The target is CsrA from Bacillaceae, an RNA-binding protein that regulates translation. The site covers its N-terminus and several strands, along with nearby loops and part of a helix. The binder is a nanobody, and both chains are numbered sequentially, without an antibody numbering scheme. All structures here are computational predictions, and every outcome is calculated from the modelled interface, not measured.

Target sequence: MLIVGREIGQSVIIGDDIKVTVLQIQYKLKVDIDAPKNIRISYEKQITPRINQLKKRAQIIGETIAIGEDIKVTILQTESGLLRYAIDAPKEISIYREELINNRSLHKHNCLPTF

Starting nanobody, the first template: QVQLVESGGGLVQPGGSLRLSCAASGFPFSKFAMNWVRQPPGKGLEWVSGINQDGSRTTYADSVEGRFTIIRDNDKKMVYLQMTSLKTEDTAVYYCAKDANYANKGYDDVTPGPREGQGTQVTVSS

What happens with Gly50Leu, where the binder's glycine only grazes target Phe115? Predicted affinity is about the same, and the template stays. The leucine merely brushes target Arg84. Elsewhere, binder Asp108 gains a salt bridge to target Arg97, while binder Ala33 and Asp99 stop packing against target Phe115 and Ile3, respectively, so gains and losses may cancel.

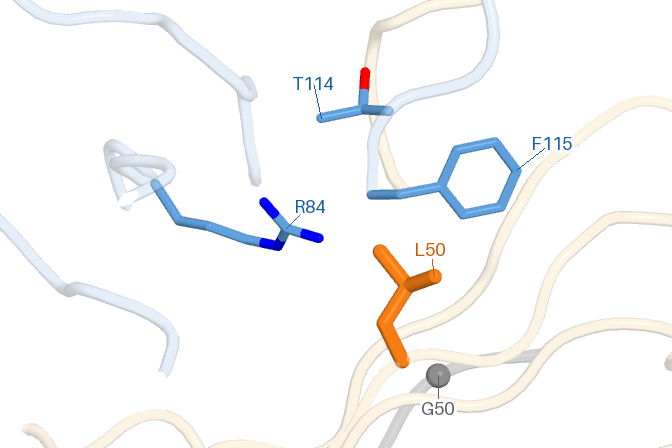
Gly50Leu near target Arg84, Thr114 and Phe115, with the old side chain gray, the new one orange and target residues blue. Dashes in these pictures mark polar contacts in a single prediction; only those that persist from model to model count as bonds in the text.

How does Arg57Phe+Arg115Leu fare? Binder Arg57 lies against target Phe115 and hydrogen-bonds to its backbone, while binder Arg115 rests on target Met1 and forms a salt bridge with target Asp88. This mutant underperforms badly in silico. It cannot be placed reliably on the target, perhaps because hydrophobic side chains cannot replace the arginines' polar bonds.

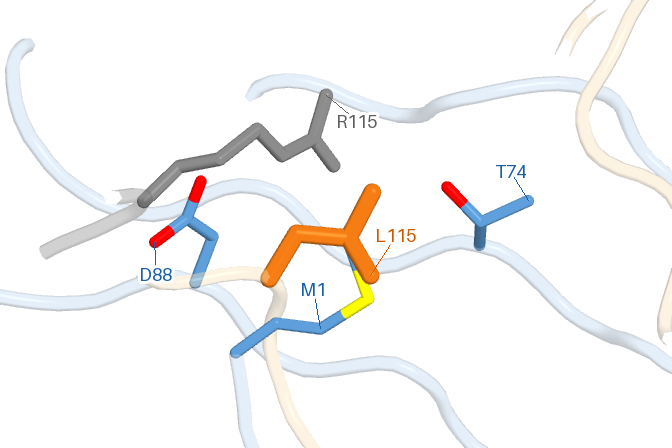
Arg115Leu overlaid on the template's pose, with target Met1, Thr74 and Asp88.

Binder Asp108 lightly touches target Tyr96, so what does Asp108Tyr do? It leaves predicted affinity essentially unchanged. Binder Glu116 gains a hydrogen bond to the backbone of target Met1, but the tyrosine only skims target His107 and seems to find no pocket.

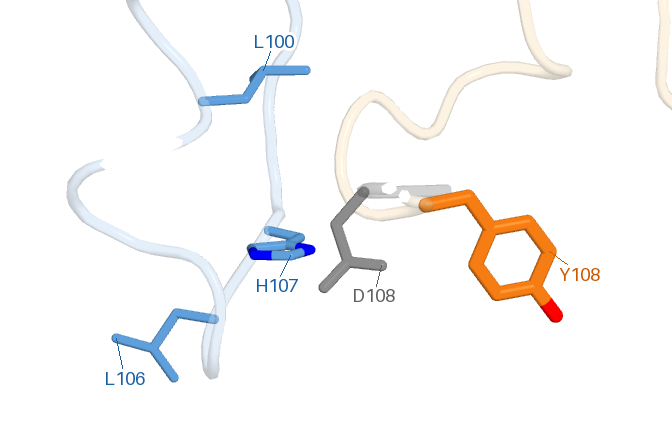
Asp108Tyr with target Leu100, Leu106 and His107.

And Asp109Tyr, next door, where the aspartate has no lasting contact with the target? The mutant is level with the template in silico. The ring packs against target Tyr96, but binder Lys98 loses its packing with target Leu2, which may offset the gain.

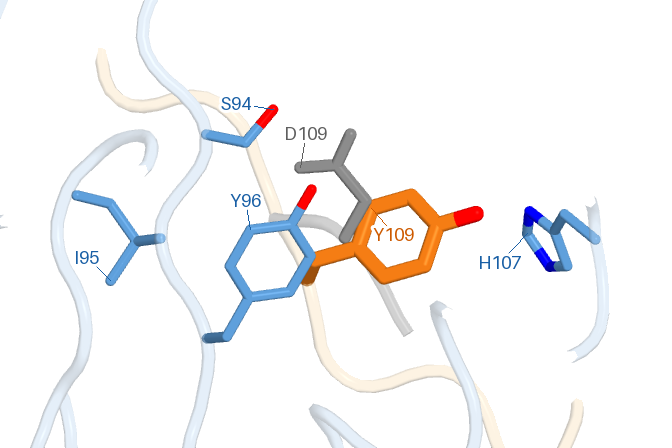
Asp109Tyr with target Ser94, Ile95, Tyr96 and His107.

What follows from Lys98Asp+Asn101Tyr? Binder Lys98 lies against target Leu2 and pairs backbones with target Ile3, while binder Asn101 brushes target Arg97, Leu112 and Thr114. Predicted affinity is much lower, and no dependable complex emerges. A short, charged aspartate may be a poor neighbor for the leucine, though the tyrosine could also contribute.

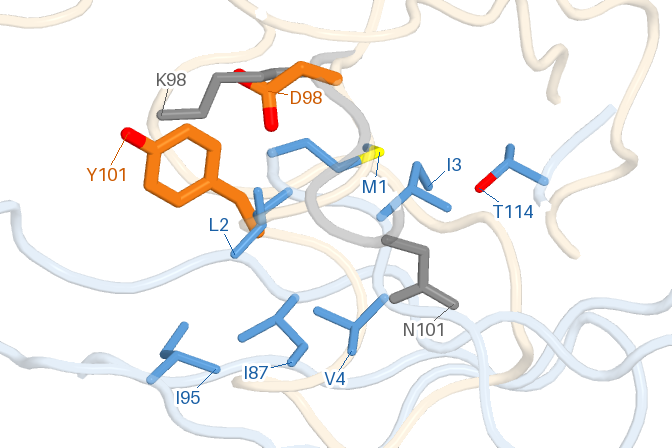
Lys98Asp+Asn101Tyr overlaid on the template's pose, with target Met1 through Val4, Ile87, Ile95 and Thr114.

Does Asp99Ser matter, given that the aspartate sits against target Ile3? This change alone is expected to reduce affinity sharply, and the binder's placement becomes uncertain. Gly50Leu loses the same contact at no apparent cost, so the aspartate may instead help hold the binder's long loop in shape.

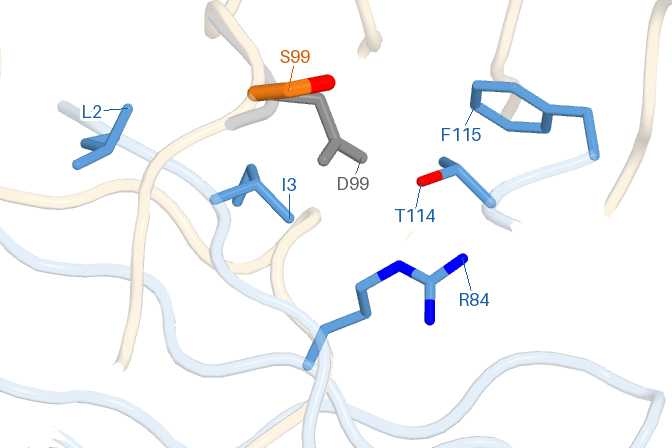
Asp99Ser overlaid on the template's pose, with target Leu2, Ile3, Arg84 and Phe115.

What about Asp99Asn+Gly106Arg, which alters that same neighbor of target Ile3 and a glycine with no regular target partner? It also underperforms by a wide margin in silico, with no trustworthy pose. Asparagine keeps the aspartate's size, so the charge may be what counts, although the added arginine clouds the comparison.

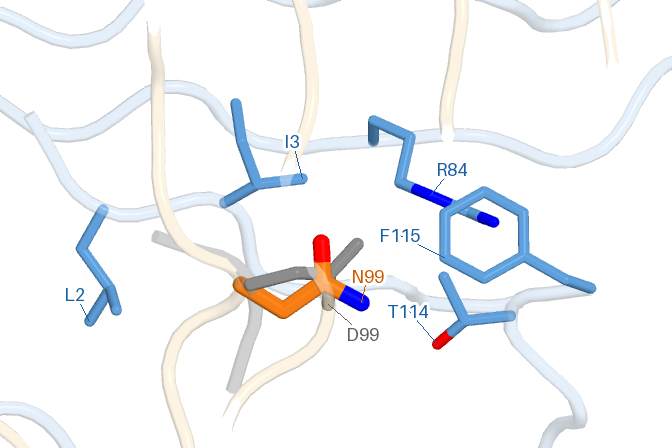
Asp99Asn overlaid on the template's pose, with target Leu2, Ile3, Arg84 and Thr114.

How does Lys98Trp+Asn101Val compare, replacing the lysine on target Leu2 and the asparagine that grazes target Arg97, Leu112 and Thr114? Predicted affinity holds about steady. The tryptophan keeps the lysine's contacts and adds a backbone bond to target Met1, and the valine meets target Arg84. Binder Ala100 and Thr111 lose packing with target Leu2 and Lys91, respectively, possibly evening the balance.

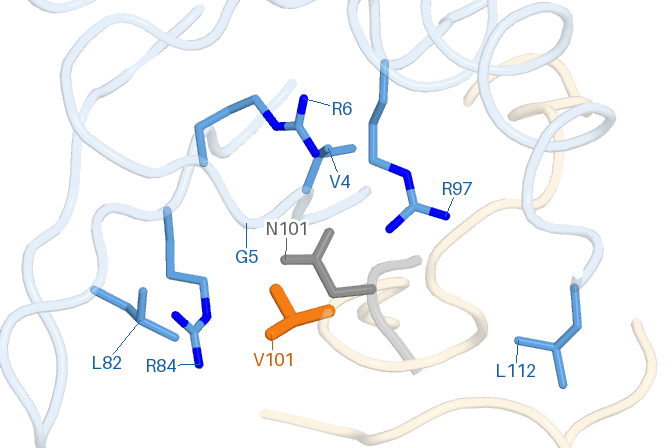
Asn101Val with target Val4, Arg84, Arg97 and Leu112.

What is the effect of Arg57Met+Asp108Gly, where the arginine holds target Phe115 and the aspartate skims target Tyr96? The pair is expected to reduce affinity, and its pose is too uncertain to read. Methionine cannot make the arginine's hydrogen bond and glycine may loosen the loop, so either could be responsible.

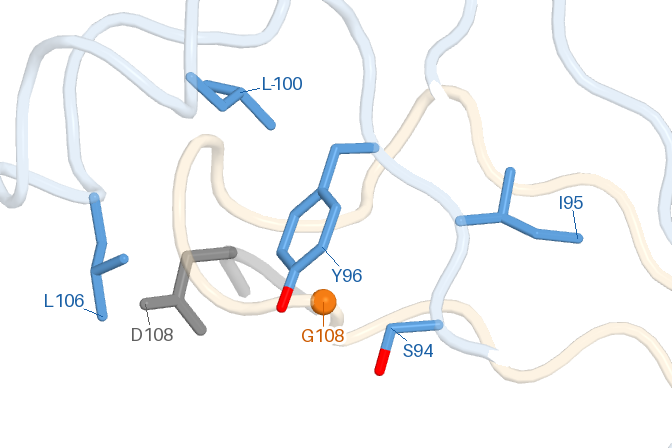
Asp108Gly overlaid on the template's pose, with target Ile95, Tyr96 and Leu100.

What if Lys98Phe+Asn101Phe replaces both the lysine beside target Leu2 and the asparagine near target Leu112 with rings? Predicted affinity is far lower, with no reliable arrangement of the chains. Tryptophan is tolerated at binder position 98 when 101 is valine, so the trouble may lie in the combination.

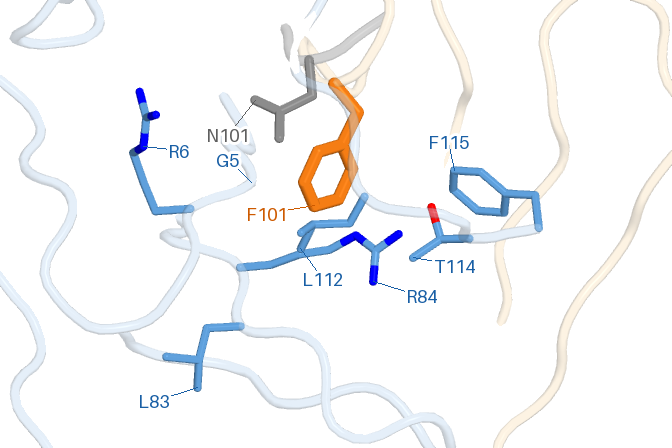
Asn101Phe with target Arg6, Arg84, Leu112 and Phe115.

How does Asn101Phe+Val110Pro perform? The asparagine touches the target only lightly, while the valine packs against target Leu2 and pairs backbones with target Ile95. This mutant outperforms the starting design in silico and becomes the template. Binder Phe101 settles against target Leu112, and binder Pro110 keeps the backbone bond while packing with target Ser94 and Tyr96. Binder Asp108 also forms a salt bridge to target Arg97. Added hydrophobic contact and a stiffer loop could both help, but neither change can be credited alone.

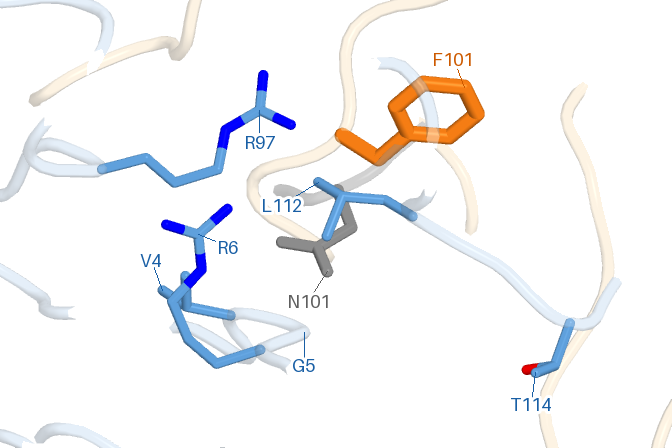
Asn101Phe with target Val4, Arg97, Leu112 and Thr114.

What does Arg57Ser+Arg115Pro do to this template? Here binder Arg57 bonds to the backbone of target Phe115, and binder Arg115 forms a salt bridge with target Asp70 while lying across target Ala89 and Pro90. Predicted affinity is much lower. The binder shifts, the serine finds no steady partner, and the proline just reaches target Met1. Both replacements probably lack the length and charge to stand in for arginine.

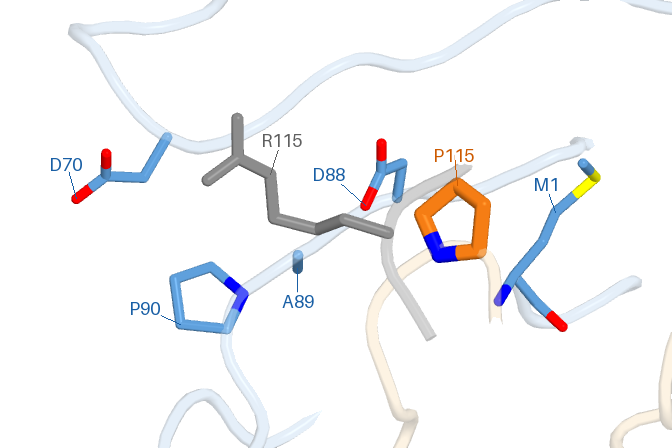
Arg115Pro with target Met1, Asp70, Asp88, Ala89 and Pro90.

And Thr111Val+Arg115Ser, which changes a threonine grazing target Leu2 along with the arginine paired to target Asp70? The mutant underperforms in silico. The serine has no stable target contact, and the binder moves, gaining contacts around target Ile95 but losing the backbone bond to target Gly62 and the salt bridge to target Arg97. The missing arginine is a plausible cause, though the valine may play a part.

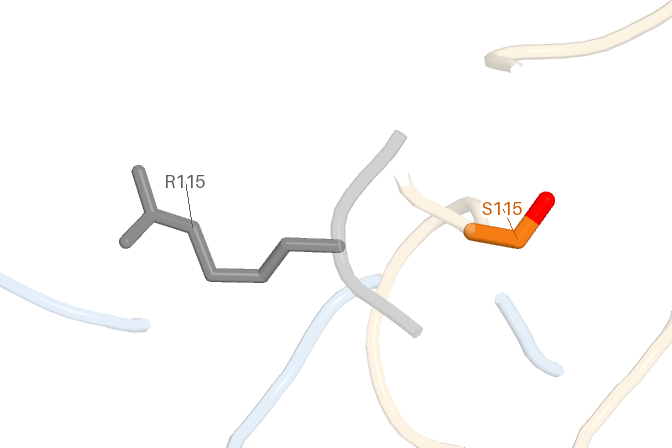
Arg115Ser, with the template overlaid on the mutant's pose and no target residue close enough to draw.

What comes of Asp109Thr+Pro114Ala, when the aspartate brushes target Leu2 and Ile95 and the proline shares a backbone hydrogen bond with target Met1? The pair is expected to enhance affinity greatly, and both changes join the template. The threonine makes only glancing contact, while the alanine packs against target Met1 and bonds to the backbone of target Ala89. New backbone bonds also link binder Lys98, Thr111 and Gly113 to target Met1, Ile95 and Ile93, respectively. Removing proline frees a backbone NH and may let this stretch align with the target, though the threonine's share is unknown.

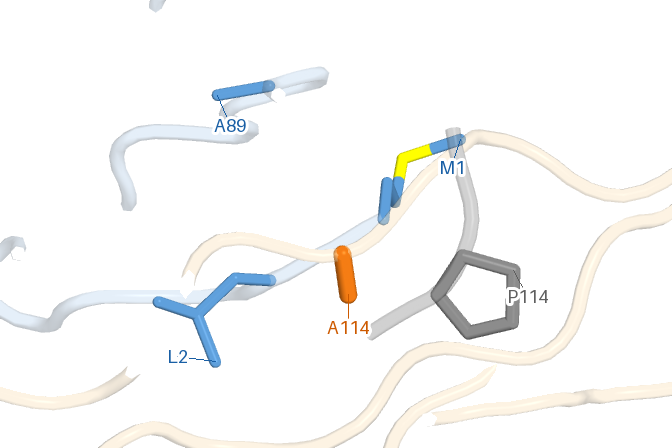
Pro114Ala with target Met1, Leu2 and Ala89.

What does Arg115Ser do by itself? The binder's arginine now forms salt bridges with target Asp70 and Asp88, covers target Ala89 and Pro90, and pairs backbones with target Met1. Predicted affinity is far lower. Of those contacts, the serine keeps only the backbone bond to Met1, which suggests that this acidic patch needs a long, positively charged side chain.

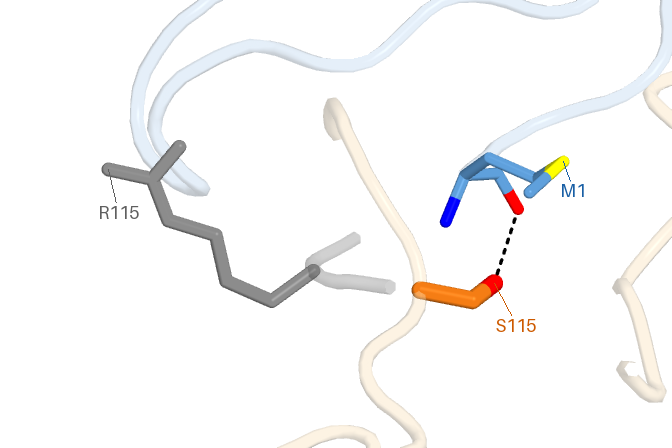
Arg115Ser with target Met1, the template overlaid on the mutant's pose.

How does Gly50Asn turn out, at the glycine that faintly touches target Phe115? It outperforms the template in silico and is carried forward. The asparagine has no consistent target contact, so its own interactions do not explain the gain. The effect may be indirect: binder Asp62 and Asp108 gain backbone hydrogen bonds with target Glu79 and Leu100, respectively, while binder Ala33 and Asn52 come away from target Phe115.

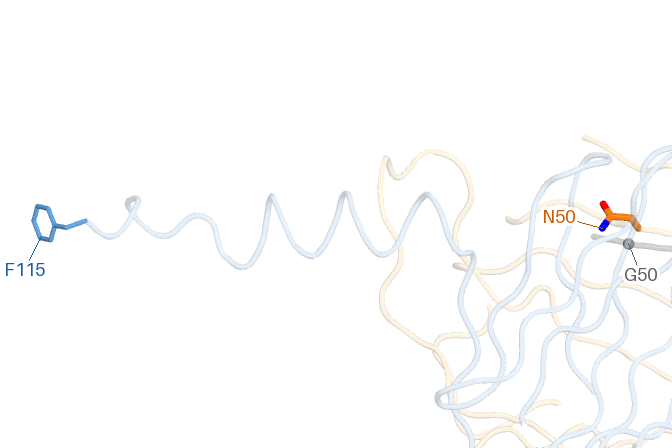
Gly50Asn with target Phe115.

The best design of the series carries Gly50Asn+Asn101Phe+Asp109Thr+Val110Pro+Pro114Ala. Its predicted affinity is far higher than that of the starting nanobody, and its interface is modelled with confidence.

Final sequence: QVQLVESGGGLVQPGGSLRLSCAASGFPFSKFAMNWVRQPPGKGLEWVSNINQDGSRTTYADSVEGRFTIIRDNDKKMVYLQMTSLKTEDTAVYYCAKDAFYANKGYDTPTPGAREGQGTQVTVSS

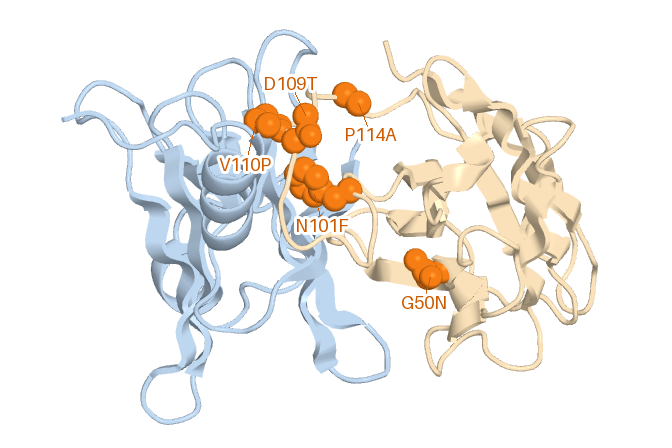
The whole final complex, with the target pale blue, the binder pale orange and side chains that differ from the start as orange spheres.

The predictions favor a binder that pairs its backbone with the target's. Binder positions 98, 100 and 115 do this at target Met1 and Ile3, and binder positions 111, 113 and 114 at target Ile95, Ile93 and Ala89. Hydrophobic side chains surround these bonds: binder Val37 and Ala97 at target Met1, binder Leu45 and Trp47 along target Thr74, Leu76 and Thr78, and binder Phe101, which in the final model meets target Val4, Tyr96 and Arg97. On the binder, phenylalanine at 101 with proline at 110 is favored as a pair, as is threonine at 109 with alanine at 114, and asparagine at 50 appears to help indirectly.

Among the binder's charged residues, the predictions most clearly favor Arg115, facing target Asp70 and Asp88, and Asp99, whose role may be structural. Binder Asp108 pairs with target Arg97 in the final model, although tyrosine is tolerated there in the starting design. Binder Arg57 is prudent to keep, but it is never changed alone. The models argue against short or uncharged replacements at binder position 115, against removing the acid at 99, and against combining aspartate or phenylalanine at 98 with an aromatic ring at 101.